Side-chain replacements in a minibinder for a Chloroflexota ester cyclase

The target was an ester cyclase from Chloroflexota, or possibly one domain of it: MGIEENKATVKRYIKEIMNDLNYSHSDELAHQGFFGMGGKITSMEEHEKLFRSQREKIPDLENRLVEMIAEGDKVVAISMVSGTDVGGYFSNPPTNKKINVKVIAVYTLTDGKIAKGEILSDLLTGYQQLGFYPPLPENK

The starting design was an 80-residue minibinder: MIAEMIRNLLKLSKKEQRQLIADASQDDDAFEKFLAEMVPDEPVEPGTLDYMEAHQVVKLMKSLTDEQYDQLKEGQLKAN

Backbone model:
Amino acid sequence: MGIEENKATVKRYIKEIMNDLNYSHSDELAHQGFFGMGGKITSMEEHEKLFRSQREKIPDLENRLVEMIAEGDKVVAISMVSGTDVGGYFSNPPTNKKINVKVIAVYTLTDGKIAKGEILSDLLTGYQQLGFYPPLPENK
Amino acid sequence: MIAEMIRNLLKLSKKEQRQLIADASQDDDAFEKFLAEMVPDEPVEPGTLDYMEAHQVVKLMKSLTDEQYDQLKEGQLKAN
């Protein structure tokens, strides 16, 4: 599968799955056992349960794709993920504050479908936005 | 879960805490062993939001300076 097809798959995954929680075409987008968070999700059914749980805590969650870079069997997606902490982030009491953090994901695709994902979120900035960590240093 | 994890980490020396966090960041099996030790009364289920959040926090803690690590722990405990 070519680079442009792989990018199209990742773009569909972000729109349909991560934003819309629409798993009706998930077998076109990802292999079973796709790892999105530490390598232990064994099915798209498990993936759906996880992210519906997340959406309960952050009902207005949005993944805004900013940039994609592709080479070989890999697609790097750079996004801004935003939402309101209604249900309690990181086992804390709810804050009702908004987050907006950068997320970088490296997807590996086989046969035009996502086989692996490695995700890094700017979690410290998220903690700061929620008030659980000191504000970011300012330039002087 | 994360507050309990931190409270149990704090029973150890800072050196032991940082070593356990570094070990837990190596792979998923190490992370799950770490959780079983730090939150023994809560079964760790991969594919849950609690698992995902804890996994993210452990990786964050590994990346922090000692000062940032202390501030993160304080903020998490104050919230709970």
């Amino acid at each position: 599968m070519g680079i442009e097809e792989n990018k199209a798959t990742v773009k569909r995954y972000i729109k349909e799955i991560m934003n819309d929680l629409n798993y009706s075409h998930s077998d076109e987008l990802a292999h079973q056992g796709f790892f999105g968070m530490g390598g232990k999700i064994t099915s798209m059914e498990e993936h759906e349960k996880l992210f519906r749980s997340q959406r309960e805590k952050i009902p207005d969650l949005e993944n805004r794709l900013v940039e994609m870079i592709a080479e070989g069997d890999k697609v790097v997606a750079i996004s801004m993920v935003s939402g309101t902490d209604v249900g309690g982030y990181f086992s804390n009491p709810p804050t009702n504050k908004k987050i907006n953090v950068k997320v970088i994901a490296v997807y590996t695709l086989t046969d035009g479908k996502i086989a692996k994902g490695e995700i890094l979120s700017d979690l410290l900035t998220g903690y700061q936005q929620l008030g659980f960590y000191p504000p970011l240093p300012e330039n002087k | 879960m994360i507050a309990e994890m931190i409270r149990n980490l704090l029973k150890l020396s800072k050196k032991e805490q940082r070593q356990l966090i570094a070990d837990a960041s190596q792979d998923d099996d190490a992370f799950e062993k770490f959780l079983a030790e730090m939150v023994p009364d809560e079964p760790v289920e991969p594919g849950t939001l609690d698992y995902m959040e804890a996994h993210q926090v452990v990786k964050l803690m590994k990346s922090l300076t000692d000062e940032q690590y202390d501030q993160l722990k304080e903020g998490q405990l104050k919230a709970n």

The site combined helical target residues, including L50, F51, L123, L124 and Y127, with loops carrying M37, K40, F90, N92, F132 and Y133. The binder met it mainly through helices 4 and 5. Every structure and change in binding here came from computation, not experiment. Each variant was built on the best design so far, the working design, and compared with it.

The first variant, D28E/Y51K/Q68Y, was a large predicted setback. The original residues had rested against target G38, M37 and Y133, respectively. The variant could not be placed reliably on the target, so its contacts were unknown and no single replacement could be blamed.

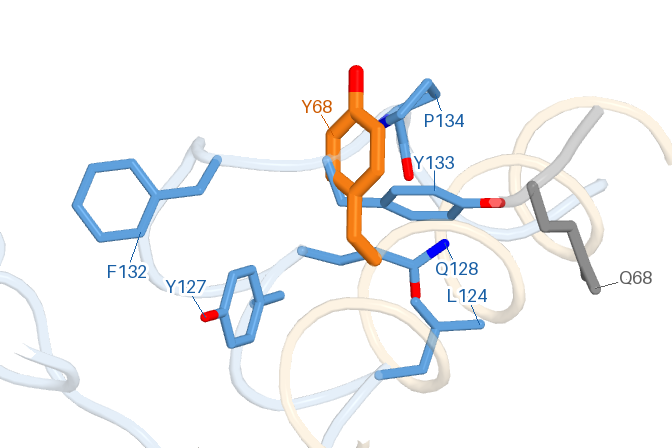
Q68Y overlaid on the earlier pose near target Y127, F132 and Y133, with the old side chain gray, the new one orange and target residues blue. These views use one predicted model apiece and draw its polar contacts as dashes; the text follows the consensus of the predictions, so the two can differ.

L49P/E53R/Q68E was predicted to make the binder much less potent. Binder L49 had lain against target L50, S53, Q54 and K57, E53 had hydrogen-bonded to the backbone of target F90, and Q68 had met target Y133. No dependable complex emerged. Proline in a helix and a reversed charge were both plausible liabilities.

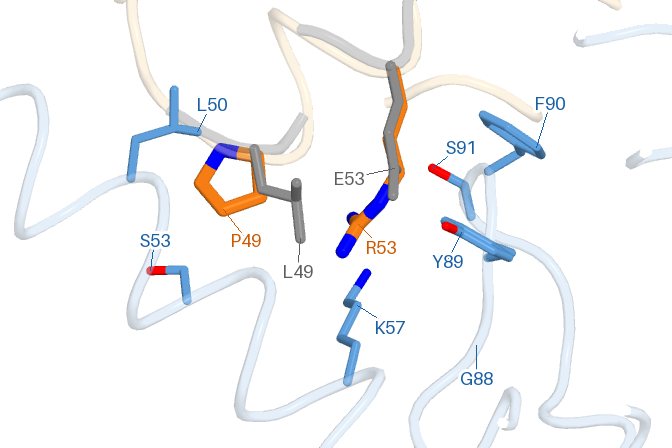
E53R and L49P overlaid on the earlier pose near target L50, K57 and F90.

With A3M introduced, predicted affinity fell sharply. Binder A3, in helix 1, had no steady contact with the target, yet methionine left the binding mode uncertain. The contacts did not explain this.

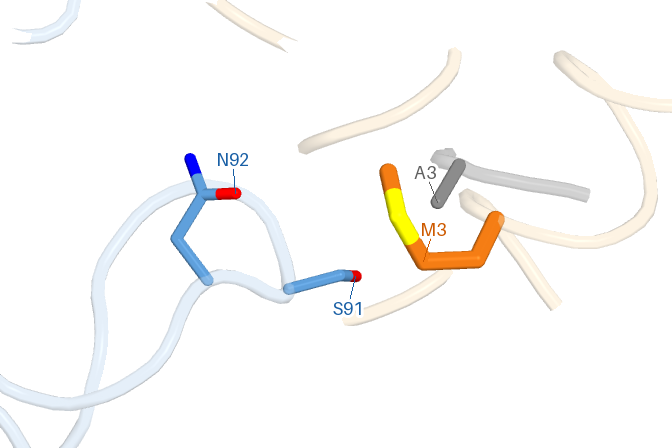
A3M overlaid on the earlier pose near target S91 and N92.

Q76N was flagged for a large predicted affinity loss. Binder Q76, in helix 5, had hydrogen-bonded to target N92, Y127 and the backbone of F90, and the variant found no convincing placement. Asparagine keeps the amide but is one carbon shorter, so reach probably mattered here.

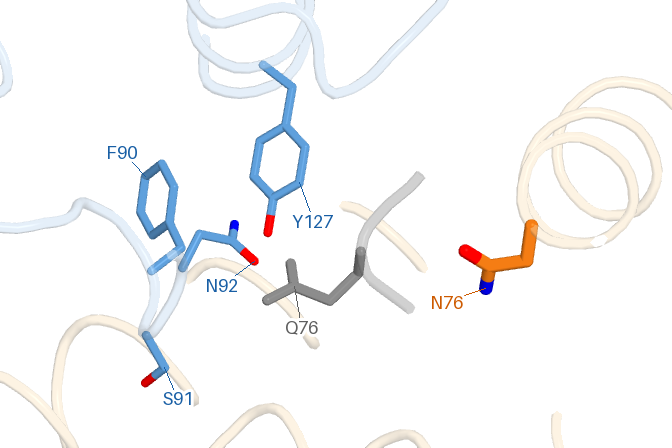
Q76N overlaid on the earlier pose near target F90, N92 and Y127.

M61L came out as a predicted improvement and became the working design. Neither side chain at this helix 4 position touched the target steadily, and binder Q71 even lost its contact with target P134. Leucine may have steadied the binder's own fold, but the contacts offered no explanation.

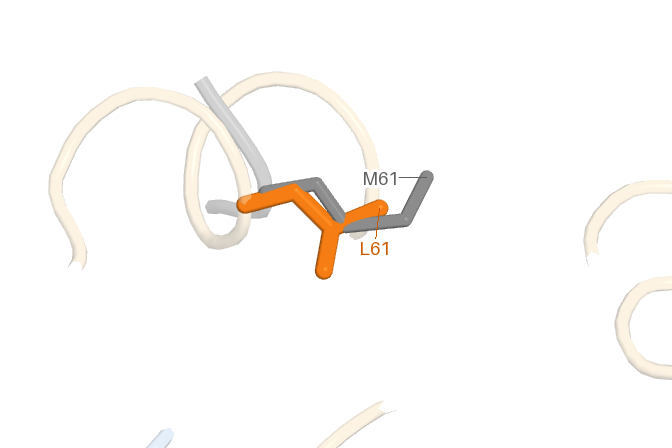
M61L, with no target residue close enough to be drawn.

A79P was expected to leave the binder far less potent. Binder A79 had nestled against target N92 and F132, and with proline the complex was unresolved. Proline lacks a backbone amide hydrogen and may have distorted the end of helix 5.

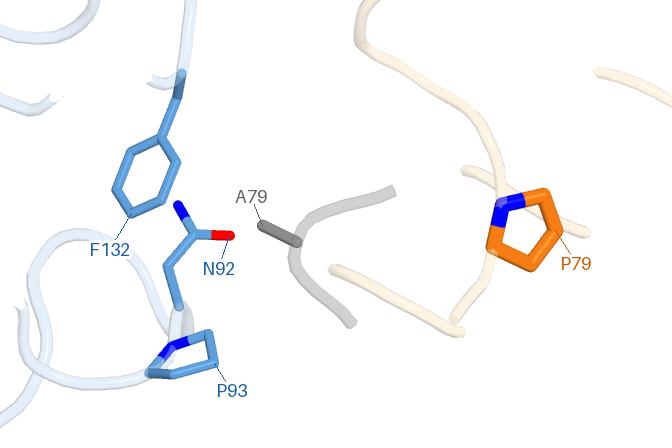
A79P overlaid on the earlier pose near target N92, P93 and F132.

With I2L/D50E/K59L, predicted affinity dropped steeply. Binder L2 kept isoleucine's contacts with target F90 and S91, E50 lost a faint touch on target S91, and L59 traded a faint touch on target E118 for contact with M37. Elsewhere, binder M52 left target M37 and F51, and Q76 lost its bond to the target's F90 backbone. The new hydrophobic contact apparently did not compensate for the other changes.

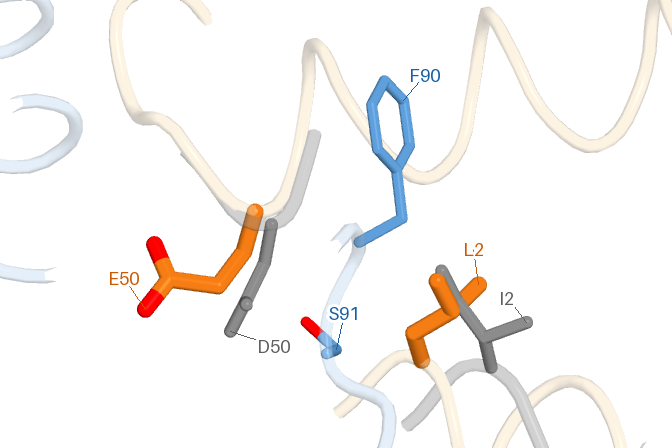
I2L and D50E beside target F90 and S91.

D28E, tried alone, raised a flag for a major loss of predicted affinity. Binder D28, in helix 3, had only grazed target G38, yet the variant had no trustworthy pose. Since the charge was unchanged, the extra length may have been awkward beside this loop.

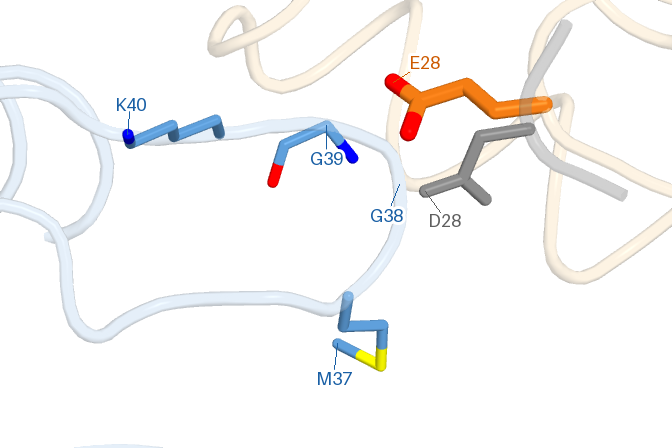
D28E near target M37, G38 and K40.

G75I amounted to a severe predicted setback. Binder G75, in helix 5, had brushed target F132 and P135, and isoleucine left the placement in doubt. A bulky, branched side chain may not have fitted where the chains passed so close.

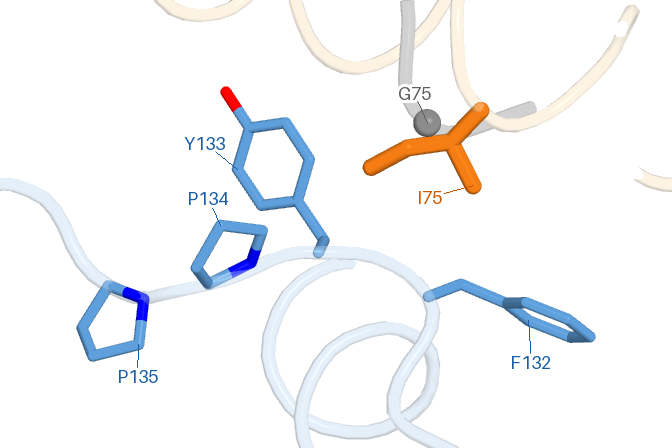
G75I near target F132, Y133, P134 and P135.

D28S/P46D/L49Q looked likely to weaken predicted binding greatly. Binder D28 and loop residue P46 had lightly touched target G38 and K40, while L49 had lain along the target helix from L50 to K57. No reliable pose remained. Losing leucine's greasy surface was one possible cause among the three.

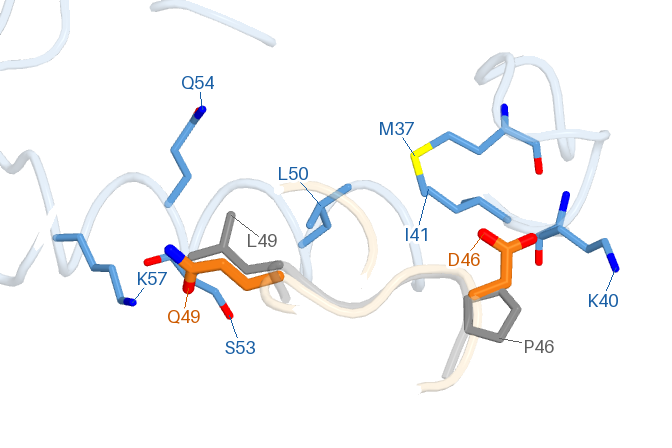
L49Q and P46D overlaid on the earlier pose near target K40, L50 and Q54.

Once E53Y/Q71L/E74R was introduced, computed affinity fell a long way. Binder E53 had leaned on target F90, Q71 had hydrogen-bonded to target Y133, and both Q71 and E74 had met target P135. Leucine could not supply that hydrogen bond, but with the complex uncertain, the effects were inseparable.

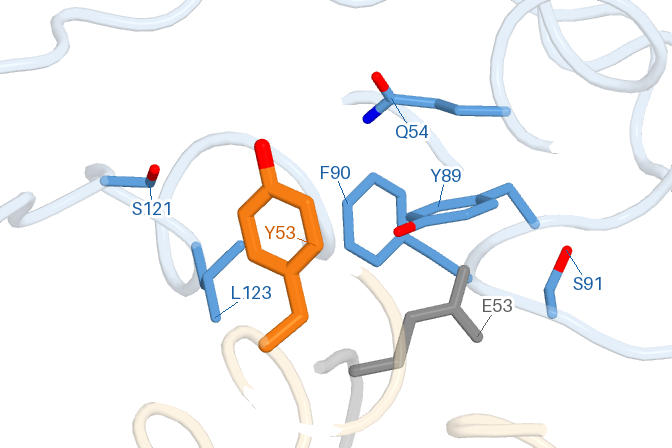
E53Y near target Q54, F90 and L123.

The flag on M52R/Q68E/Q76F was a large predicted loss. Binder M52 had contacted target F35, M37, L50 and F51, whereas arginine kept only L50 and F51. Binder E68 scarcely reached target Y133, and F76 gave up glutamine's hydrogen bonds, merely skimming target N92 and F132. A charge in a hydrophobic patch and a ring in a polar position both seemed poor matches.

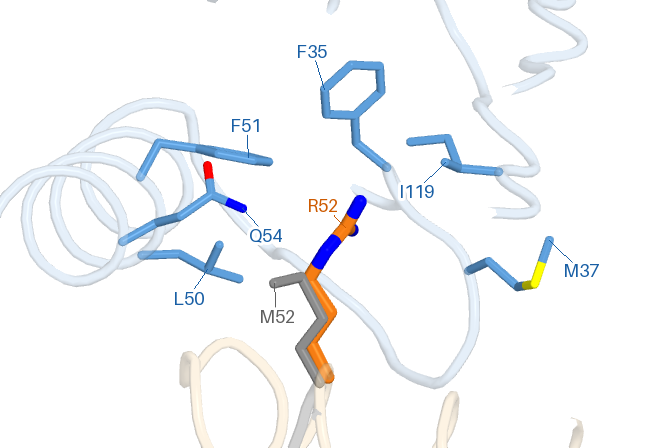
M52R among target F35, M37, L50 and F51.

The verdict on I2R/Q71N/A79I was a major predicted setback. Binder I2 had sat against target F90 and S91, Q71 had bonded to target Y133, and A79 had met target N92 and F132. The variant could not be positioned with confidence, and added charge, shorter reach or extra bulk could each have contributed.

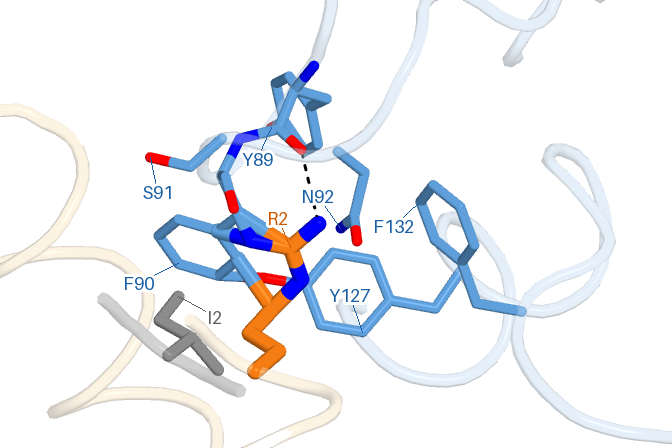
I2R near target F90, S91 and N92.

Q71A was predicted to make the binder less potent. Alanine still touched target Y133 and met P134 in place of P135, but the hydrogen bond to Y133 was gone. Binder M52 also lost target F51, and Q76 its bond to the target's F90 backbone. Glutamine's polar tip probably helped to hold helix 5 in place.

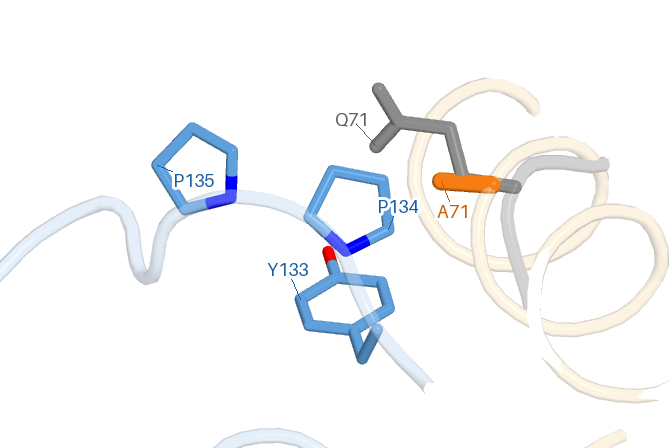
Q71A beside target Y133, P134 and P135.

With Y51W in place, predicted affinity fell heavily. Binder Y51, in helix 4, had only brushed target M37, and tryptophan gave no dependable arrangement. The larger ring may have been hard to accommodate, although so faint a contact explained little.

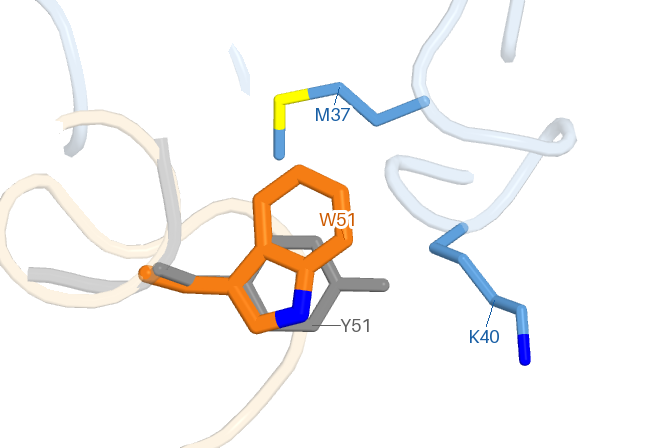
Y51W overlaid on the earlier pose near target M37 and K40.

L49E/E53N/L72F drew a flag for a steep predicted loss. Binder L49 had covered the target helix around L50, E53 had met target F90, and L72 had fitted against target Y127 and Y133. The pose became uncertain, perhaps because one leucine had turned charged and the other bulkier.

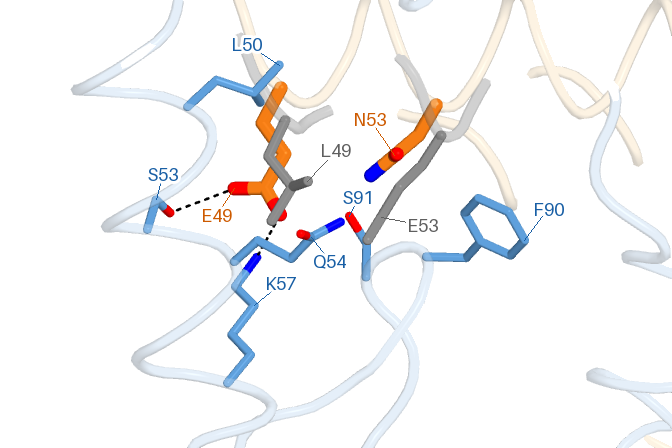
L49E and E53N near target L50, K57 and F90.

L49S/Q56A/L60D proved a large setback in the prediction. Binder L49 again lost its hydrophobic side chain, while Q56 had lain against target F90 and L60 against target L123 and L124. No credible complex was found. Aspartate facing leucines would be costly to bury, though that replacement was not isolated.

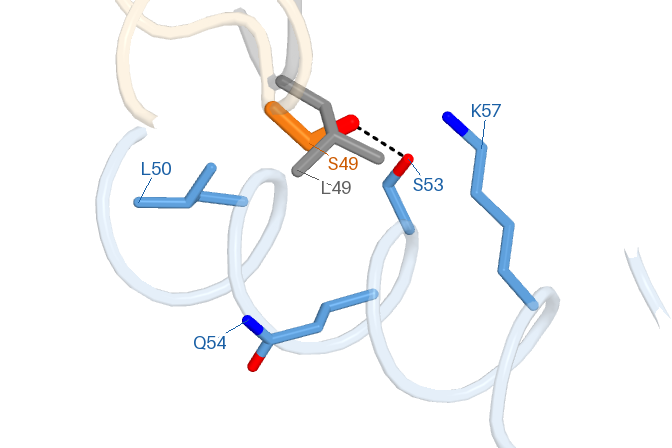
L49S near target L50, S53, Q54 and K57.

D28A/M52F/K73L was predicted to make the binder far more potent, and it became the working design. Binder A28 met target K40, where aspartate had grazed G38. Binder F52 kept target F35, L50 and F51 but released M37, and position 73 remained without steady contact. Elsewhere, binder D29 gained a salt bridge with target K40 and L72 reached target L124, while Q76 lost its bonds to target Y127 and the F90 backbone, which were evidently dispensable here. The ring may have suited the aromatic patch, and alanine may have let helix 3 settle closer, but none of the three could be credited alone.

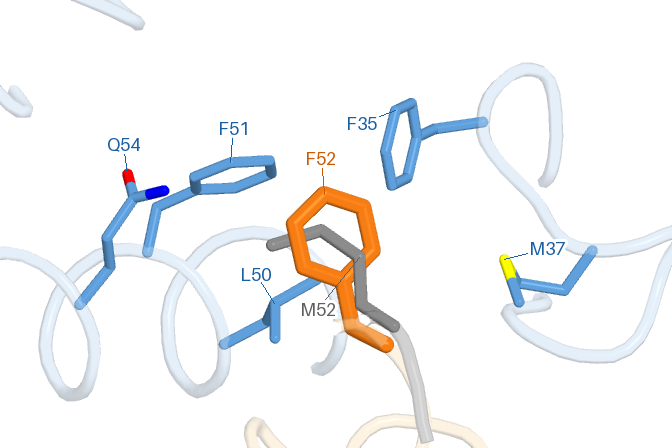
M52F among target F35, M37, L50 and F51.

With L49P alone, predicted affinity fell sharply. Leucine had again covered target L50, S53, Q54 and K57, and proline left no reliable pose. It probably both removed that surface and disturbed helix 4, consistent with the losses in every variant that replaced this leucine.

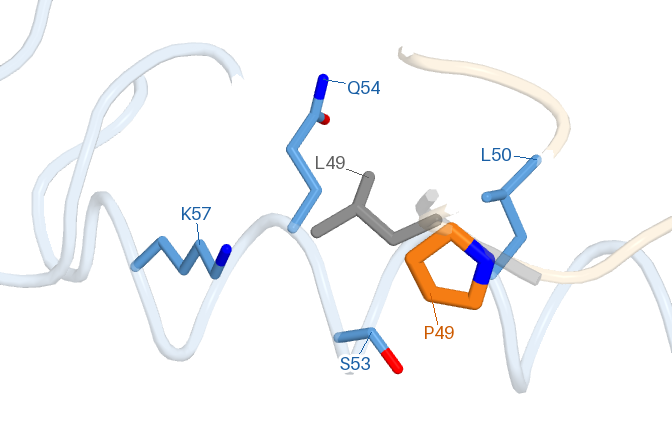
L49P overlaid on the earlier pose near target L50, S53, Q54 and K57.

The best design overall carried D28A/M52F/M61L/K73L. It was predicted to bind far better than the start, with a confidently modelled interface: MIAEMIRNLLKLSKKEQRQLIADASQDADAFEKFLAEMVPDEPVEPGTLDYFEAHQVVKLLKSLTDEQYDQLLEGQLKAN

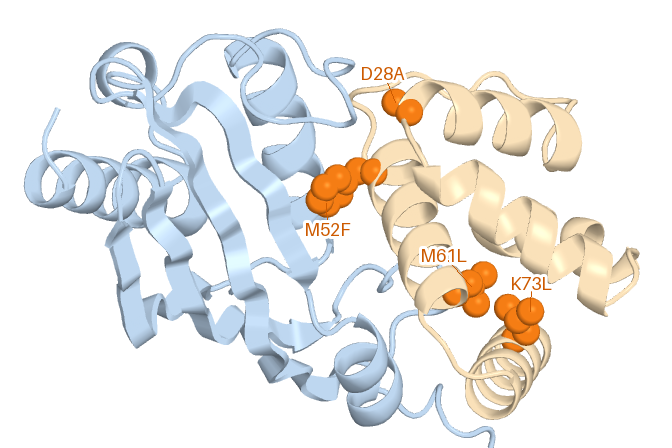
The final complex, with the target pale blue, the binder pale orange and side chains that differ from the start as orange spheres.

The predictions favored a hydrophobic face on binder helix 4, with leucine at 49 against the target's L50 helix, phenylalanine at 52 against target F35, L50 and F51, and leucine at 60 against target L123, L124 and Y127. Binder L72 extended this surface to target Y133, while I2, E53, Q56 and V57 gathered around target F90. Several of these positions changed only in combination, and V57 not at all, so their individual requirements remained uncertain.

Around that core, the predictions favored glutamines at binder 71 and 76, hydrogen-bonding to target Y133 and N92, and small residues at 75 and 79 near target F132. The best design set acidic D29 and E32 against target K40, with alanine at 28, and had leucines at 61 and 73, away from steady target contact.

They disfavored proline at binder 49 or 79, shortened side chains at 71 or 76, and added bulk at 3, 28, 51 or 75. Variants that put polar or charged residues at 49, 52 or 60 also fared badly, always alongside other replacements. Even positions with little or no target contact could change predicted binding greatly.